Researcher: The site on this ESAT-6-like protein from Nocardia is mostly helical, with charged and hydrophobic side chains close together. A nanobody has to cover the greasy ones without leaving buried charges unpaired.

The target sequence is MGEVEGDAAESSDSGGVVEVAPDAVRAVARLISQAGTELRSALESVSGEVKSLLESGWSGPAATRFTRGWTETRDSGAEILSALTDLAEALRRAAGVYESTEDTSTTQFNSLKL

The starting nanobody, numbered sequentially along its chain, is EVQLVESGGGLVRAGGSLRLSCAASLRSDSFSILLFGWFRQDPGKEREFVAAISRNGRRTSYPDSVKGRFTISKDNARNAVYLQMNNLKPEDTAVYYCAVRAIDLESLERHIYWGQGTQVTVSS

In silico complex, binder last:
């Protein structure tokens, strides 16, 4: 089995924890990005079906309630997409060992999640 | 993109209260709002985070400088967000900006959109 050379180079201060290969971390980041792509595609597909349904002439209180519910569902999906993007970026940063510079105020605002 | 309209600024005595309002409107079906918030900025200083509320209204965040005095809230029926500011101090004097973080579902890019700001002045 080939050794993962990045483990030793990237974990100079491990504190007794298990070192994780950069390739393994990047693989998980890729899977999370793939999950995001699939979610976006599903939201787009359902959006198209909903648009067709509403353009078919369906109207009235039930159609209004449905539209409100669908809007909430799409917006919740967007929150999940944003969280998956954050998670994938965090994993890629860990594998690449770099820091981003952001002011404290923007960081505090952006850190509020679901 | 997102458009923001702020209101409610003004002059108030120390110890007083003000309520800021912000209405957000989306210009495209591809945008979804993630967060609402308020920032403030003194002349010559960096912009300071003041409050945030999640899209569903269930989570909020404040820095220590305003915690317990300021409350962010949402009115889902009016698509509006508010900042209730109580026990105001002269150091709260600033231009207050409504902010929204939104995601474009077509590109997955996320951006912060800003209002034009409203002046709050707290006199001794």
């Amino acid at each position: 089995m080939g050794e993962v050379e990045g483990d030793a180079a990237e974990s100079s201060d491990s504190g007794g924890v298990v070192e994780v290969a950069p390739d393994a971390v990047r693989a998980v980041a890729r899977l999370i990005s793939q999950a995001g792509t699939e979610l976006r595609s599903a939201l787009e597909s359902v959006s198209g079906e909903v648009k067709s349904l509403l353009e078919s002439g369906w109207s009235g209180p039930a159609a209004t309630r449905f539209t409100r519910g669908w809007t909430e569902t799409r917006d919740s999906g967007a929150e999940i997409l944003s969280a998956l993007t954050d998670l994938a970026e965090a994993l890629r940063r860990a594998a690449g060992v770099y820091e981003s510079t952001e002011d404290t105020s923007t960081t505090q605002f952006n850190s509020l999640k679901l | 993109e997102v458009q923001l309209v702020e209101s409610g600024g003004g002059l108030v005595r120390a110890g007083g209260s003000l309520r800021l309002s912000c209405a957000a409107s989306l210009r495209s079906d591809s945008f979804s709002i993630l967060l609402f918030g308020w920032f403030r900025q003194d002349p010559g200083k960096e912009r300071e985070f003041v409050a945030a509320i999640s899209r569903n209204g269930r989570r909020t965040s404040y820095p220590d400088s305003v915690k317990g005095r300021f409350t962010i809230s949402k009115d889902n029926a009016r698509n509006a967000v508010y900042l209730q500011m109580n026990n105001l101090k002269p150091e709260d004097t600033a231009v207050y900006y409504c902010a929204v973080r939104a995601i474009d579902l077509e590109s997955l890019e996320r951006h912060i959109y800003w209002g034009q700001g409203t002046q709050v002045t707290v006199s001794s």

Modeller: Every structure and binding outcome here is a prediction, and nothing is measured. Each swap is in the binder, and each mutant is compared with the current lead, initially the starting design.

Researcher: Take R101Q in CDR3, where the arginine lies against the target's F109 and N110.

Modeller: The mutant is predicted to bind more weakly. It has no reliable placement on the target, so the cause is unclear. The starting interface may depend on arginine's reach or charge here.

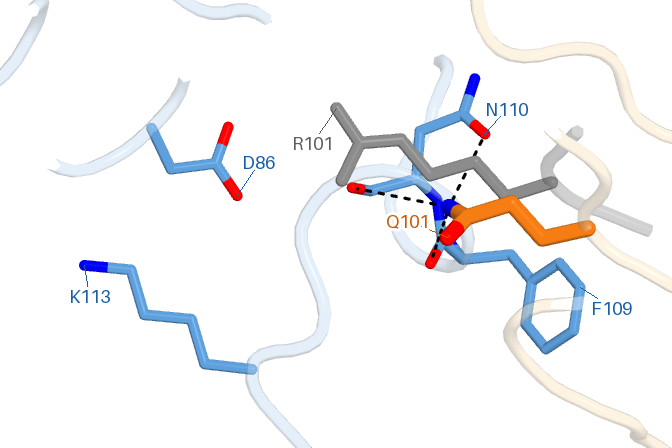
R101Q near the target's D86, F109, N110 and K113, with the old side chain gray, the new one orange and target residues blue. Here and below, any dashes link polar atoms that lie close in one sampled model; the text counts only contacts that most of the models share.

Researcher: What about R55S, E106D, R110P and I112V together? R55 in CDR2 forms salt bridges with the target's E72 and E79. In CDR3, E106 grazes target R40, R110 hydrogen-bonds to S82 and pairs with D86, and I112 touches F109.

Modeller: That is a far poorer predicted binder, with no trustworthy pose. Removing arginines that face acidic residues is a plausible cause, and proline could distort the loop, but no single swap can be blamed.

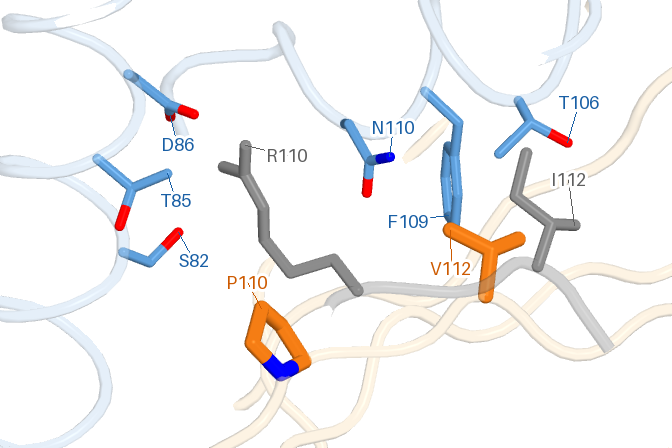
R110P and I112V with the target's S82, T85, D86, T106, F109 and N110.

Researcher: And R110L alone? Besides its polar bonds, that arginine rests against the target's S82 and T85.

Modeller: The swap is predicted to be harmful, and the pose is uncertain. Leucine offers neither a charge for D86 nor a side-chain hydrogen bond for S82, which probably makes it a poor match for this polar patch.

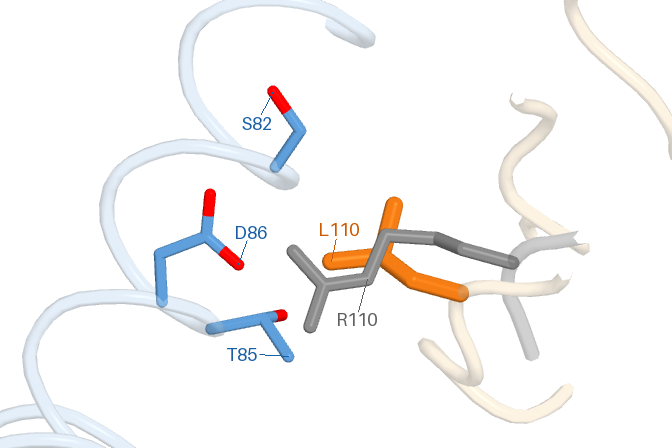
R110L beside the target's S82, T85 and D86.

Researcher: I112Y puts an aromatic ring where isoleucine meets the target's F109.

Modeller: This mutant is expected to be a weaker binder. No dependable pose emerges, so it is only a guess that the ring is too bulky for the space.

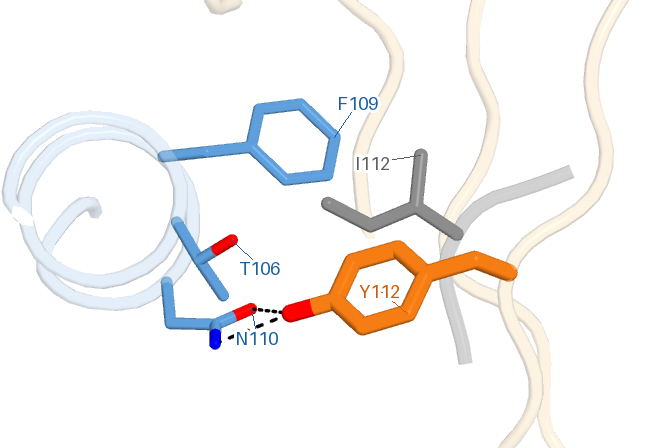
I112Y near the target's T106, F109 and N110.

Researcher: In CDR1, S32 hydrogen-bonds to the target's D75. What does S32L do?

Modeller: It is predicted to bind more tightly and becomes the current lead. Leucine lies against D75, and the pose shifts. Binder S107 and L108 gain backbone hydrogen bonds to target R40, and L108 reaches L43. Meanwhile binder D29 loses its bond to target R74, and R55 its salt bridge to E72. The benefit may come from this reseating as much as from the leucine's own contact.

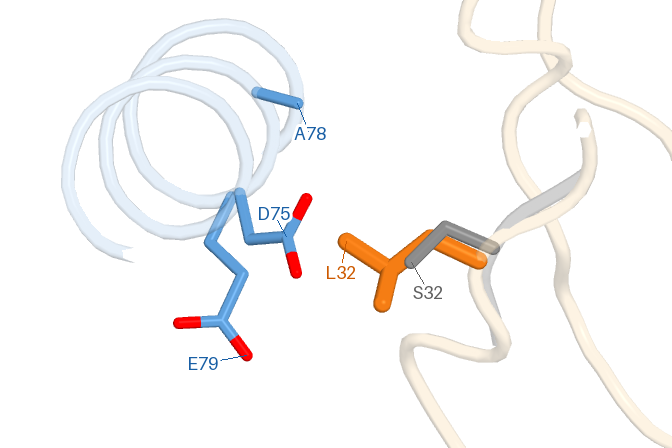
S32L with the target's D75, A78 and E79, the old binder laid onto the new pose.

Researcher: Next come F36M in CDR1 and L105Y in CDR3. F36 just brushes the target's F109, and L105 sits lightly near R74, D75 and A78.

Modeller: The pair is predicted to be harmless but no help, so the lead stays. Methionine remains marginal, while tyrosine settles against those helix residues and hydrogen-bonds to D75. Binder L108 loses target L43, which may offset the gain.

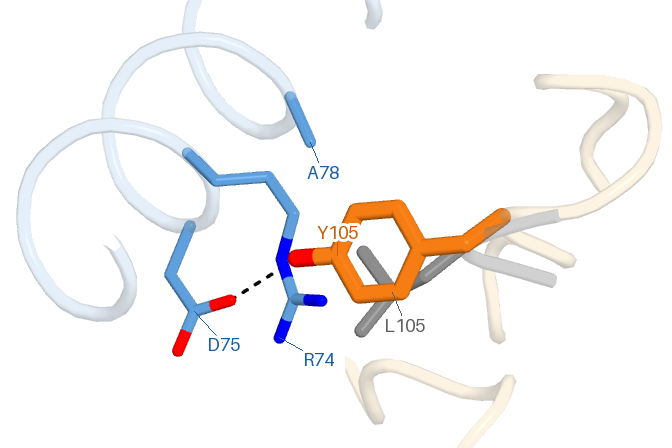
L105Y beside the target's R74, D75 and A78.

Researcher: How about R55P? In the current lead, R55 lies along the target's E79 and forms a salt bridge with it.

Modeller: That is expected to be a much weaker binder, and it cannot be placed with confidence. Proline removes the charge and constrains the CDR2 backbone, and either could matter.

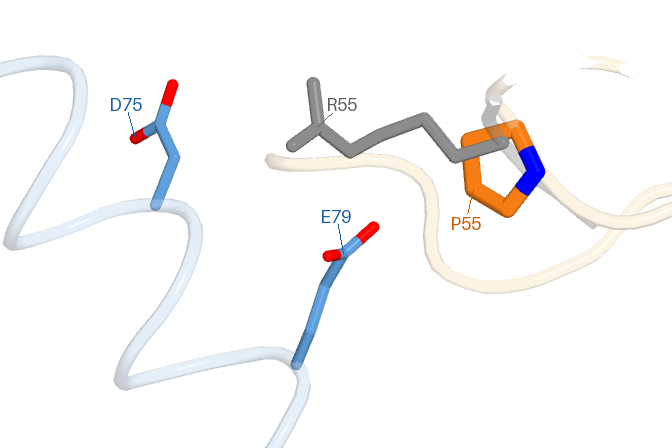
R55P near the target's D75 and E79, the mutant laid onto the earlier design's pose.

Researcher: Consider I103F with R110Y, both in CDR3. I103 touches the target's A78, and R110 still engages S82, T85 and D86.

Modeller: The mutant is predicted to bind far more weakly, with no credible pose. Tyrosine cannot replace the salt bridge, consistent with the other replacements of R110, though the phenylalanine may contribute too.

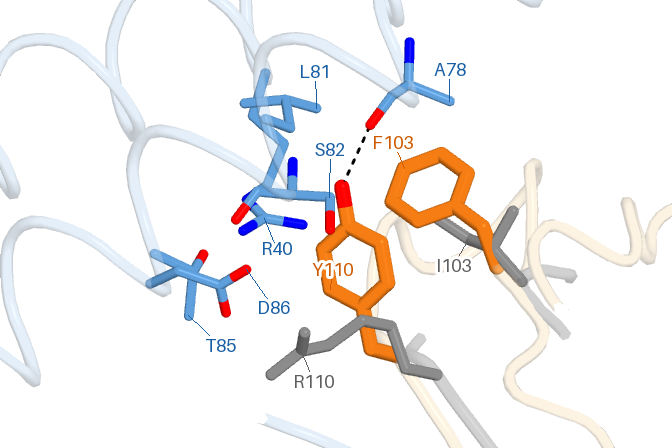
R110Y and I103F with the target's R40, A78, L81, S82, T85 and D86.

Researcher: Suppose I103F, again at the contact with target A78, comes with R101K. R101 now pairs with the target's D86, touches F109 and hydrogen-bonds to N110.

Modeller: It is a poorer predicted binder. Lysine keeps the salt bridge but loses the F109 contact and the hydrogen bond. F103 reaches the target's L81, while binder L108 loses both L81 and L43. The ring may be displacing its neighbor, although the swaps' effects cannot be separated.

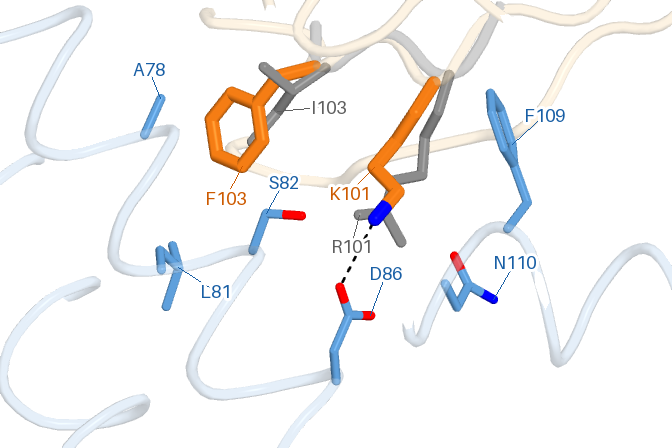
R101K and I103F with the target's A78, L81, S82, D86, F109 and N110.

Researcher: What of L105Y by itself, replacing that loose contact with the target's R74, D75 and A78?

Modeller: It is predicted to bind about as tightly as the current lead and is not kept. Tyrosine meets R74 and A78 and hydrogen-bonds to D75, but binder L108 again lets go of target L43. This looks like one contact traded for another.

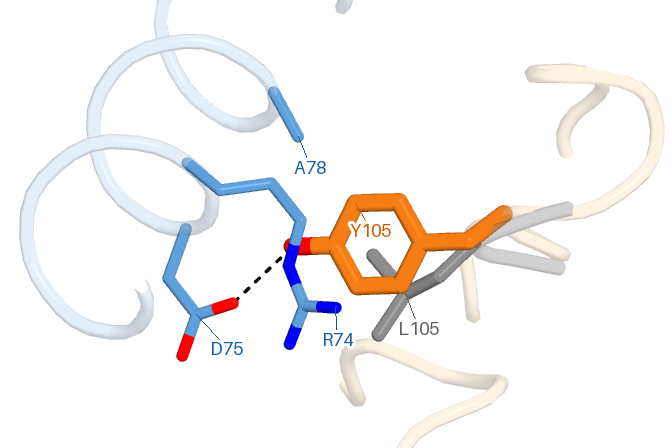
L105Y alone, with the target's R74, D75 and A78.

Researcher: Then L108F in CDR3. The leucine sits among the target's R40, L43 and L81, with its backbone bonded to R40.

Modeller: This is expected to be a stronger binder, and it becomes the current lead. The ring contacts R40, L43, E44, R74 and A78, bridging two helical stretches of the target. That broader coverage seems to outweigh the lost L81 contact and the lost hydrogen bonds to R40 and the S82 backbone.

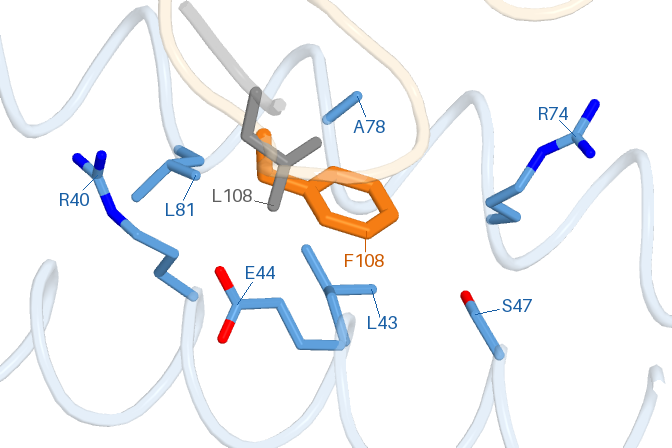
L108F among the target's R40, L43, E44, S47, R74, A78 and L81.

Researcher: And F108I, at that position spanning the target's L43 and R74?

Modeller: The swap is predicted to be very harmful, leaving no reliable pose. Hydrophobicity alone seems insufficient. Isoleucine branches close to the backbone and may fit where leucine and phenylalanine sit only with difficulty.

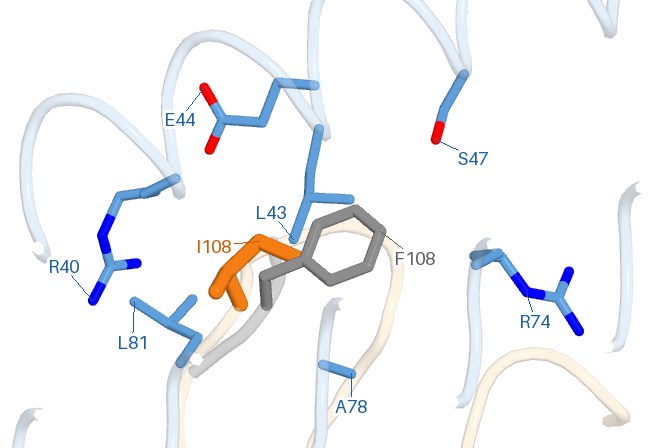
F108I among the target's R40, L43, E44, S47, R74, A78 and L81.

Researcher: Now L105Y comes with I112E. In this lead, L105 touches the target's R74, while I112 only skims T106 and N110.

Modeller: The mutant is predicted to bind more tightly, and both swaps enter the current lead. Tyrosine lies against R74 and D75 and hydrogen-bonds to D75. Glutamate hydrogen-bonds to T106 and touches F109. Binder A99 and W114 gain contacts with target F109 and S105, respectively, and binder E46 is no longer close to the like-charged target D103. Since L105Y was neutral before, I112E is a tempting explanation, but the background has changed and neither swap is isolated here.

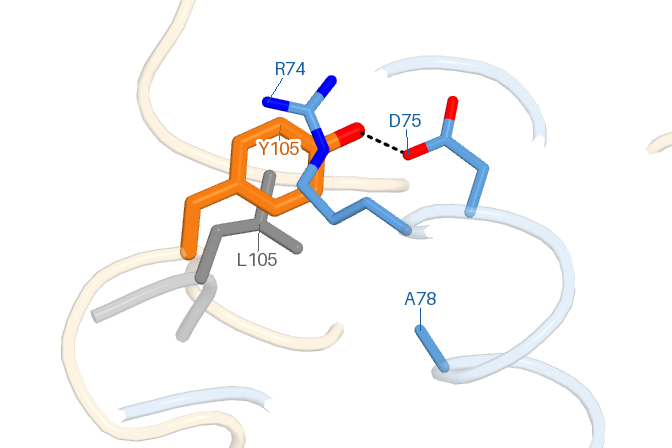
L105Y against the target's R74, D75 and A78.

Researcher: What does R101Q do in this background? The arginine pairs with the target's D86, touches F109 and hydrogen-bonds to N110.

Modeller: Here it is predicted to be harmless, with no gain, so the lead stays. Glutamine keeps the F109 contact and gives up the polar bonds. The same swap was unfavorable in the starting design, so the intervening changes may have made this arginine dispensable.

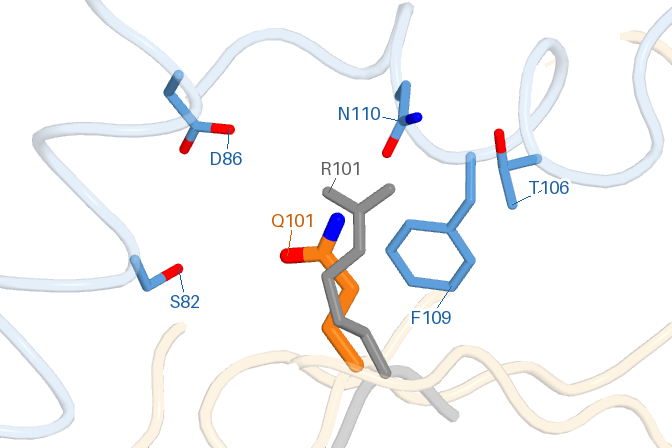
R101Q with the target's S82, D86, T106, F109 and N110.

Researcher: S107T alters a CDR3 serine that has only glancing contact with the target's R40 and E44.

Modeller: Predicted binding is essentially unchanged, and the serine stays. T107 makes a backbone hydrogen bond to R40, but the added methyl group apparently finds little to do.

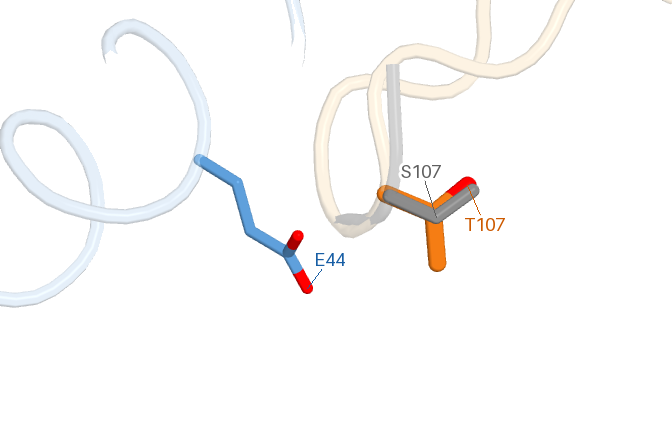
S107T beside the target's E44.

Researcher: What about F108D? The ring currently lies against the target's L43, E44, S47 and R74.

Modeller: That is a far poorer predicted binder, without a dependable pose. Although target R74 is nearby, aspartate would put a negative charge beside L43 and E44 and leave much of the ring's space empty, which probably explains it.

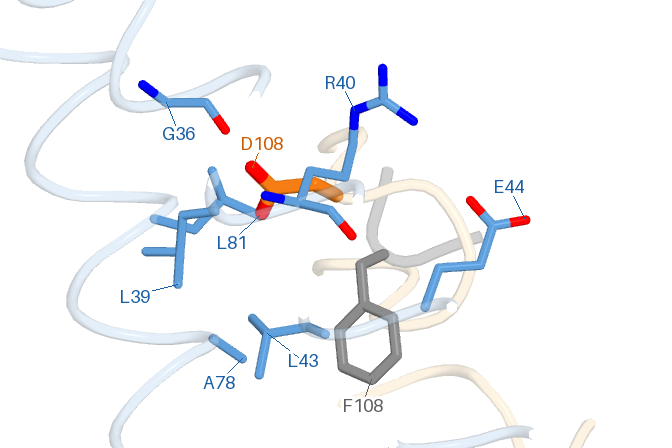
F108D near the target's R40, L43, E44, A78 and L81, the mutant laid onto the earlier design's pose.

Researcher: Take F36M, S61W, R101Q and E112V together. F36 has no consistent target contact, and S61 in CDR2 grazes target L114. R101 engages the target's D86, F109 and N110, and E112 meets T106 and F109.

Modeller: This combination is expected to be a stronger binder and becomes the current lead. W61 lies against the target's L112 and K113 and hydrogen-bonds to the L112 backbone. Q101 touches F109 and hydrogen-bonds to N110, V112 contacts T106 and F109, and M36 only brushes F109. Tryptophan's coverage of the target's tail is an appealing explanation, but the credit belongs to the set.

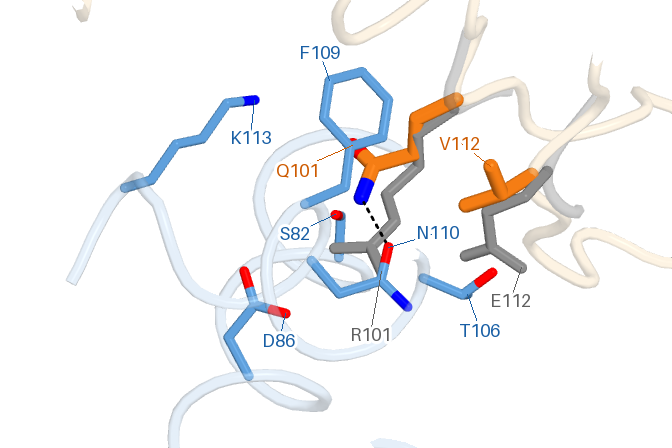
R101Q and E112V with the target's S82, D86, T106, F109, N110 and K113.

Researcher: And L32Q with V100L? L32 rests on the target's D75, while V100 in CDR3 is at the fringe of F109.

Modeller: The mutant is predicted to bind more weakly, so neither swap is kept. Glutamine hydrogen-bonds to the D75 backbone, and L100 stays marginal. Binder L34 and R55 lose their packing against target E79, and Y105 loses a hydrogen bond to R74. A polar residue at 32 may seat the loop less well, as the serine suggested, but V100L could share the blame.

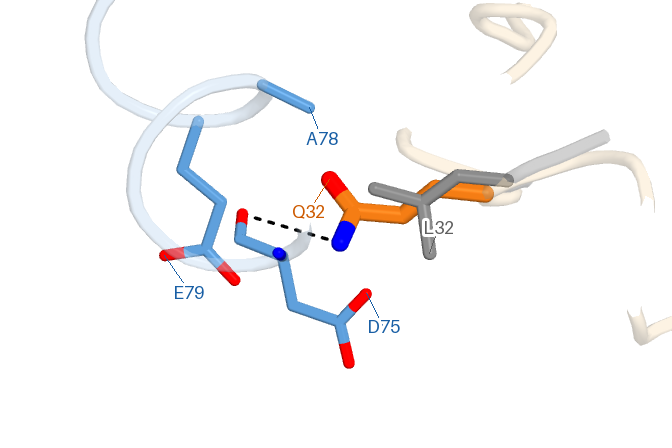
L32Q beside the target's D75, A78 and E79.

Researcher: Which design is best overall?

Modeller: It carries S32L, F36M, S61W, R101Q, L105Y, L108F and I112V relative to the start. It is predicted to bind far more tightly than the starting nanobody, and its modelled interface is confident.

Its sequence is EVQLVESGGGLVRAGGSLRLSCAASLRSDSFLILLMGWFRQDPGKEREFVAAISRNGRRTWYPDSVKGRFTISKDNARNAVYLQMNNLKPEDTAVYYCAVQAIDYESFERHVYWGQGTQVTVSS

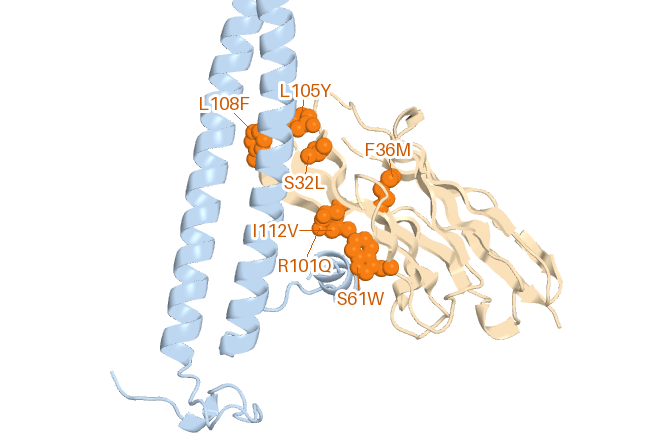
The final complex, with the target pale blue, the binder pale orange and side chains that differ from the start as orange spheres.

Researcher: So what does this target want from a binder?

Modeller: The predictions favor broad side chains against the helices, with positive charges facing particular acids. The clearest single-swap gains are phenylalanine at binder position 108, between the target's L43 and R74, and leucine at 32, against D75. They also favor keeping R110 for target S82 and D86, and R55 for E79.

The target's F109 is surrounded by binder L35, F39, A99, Q101 and V112. Binder Y105 at target R74 and D75, and W61 at target L112 and K113, fit the favored design, though they help only in combinations. Position 112 accommodates valine or glutamate in those combinations, and glutamine at 101 depends on the background.

The predictions argue against isoleucine or aspartate at 108, proline at 55, tyrosine at 112 and uncharged replacements at 110, with a more tentative warning about phenylalanine at 103. An extra hydrogen bond alone is no assurance of tighter predicted binding, so each swap is best judged along with what its neighbors gain or lose.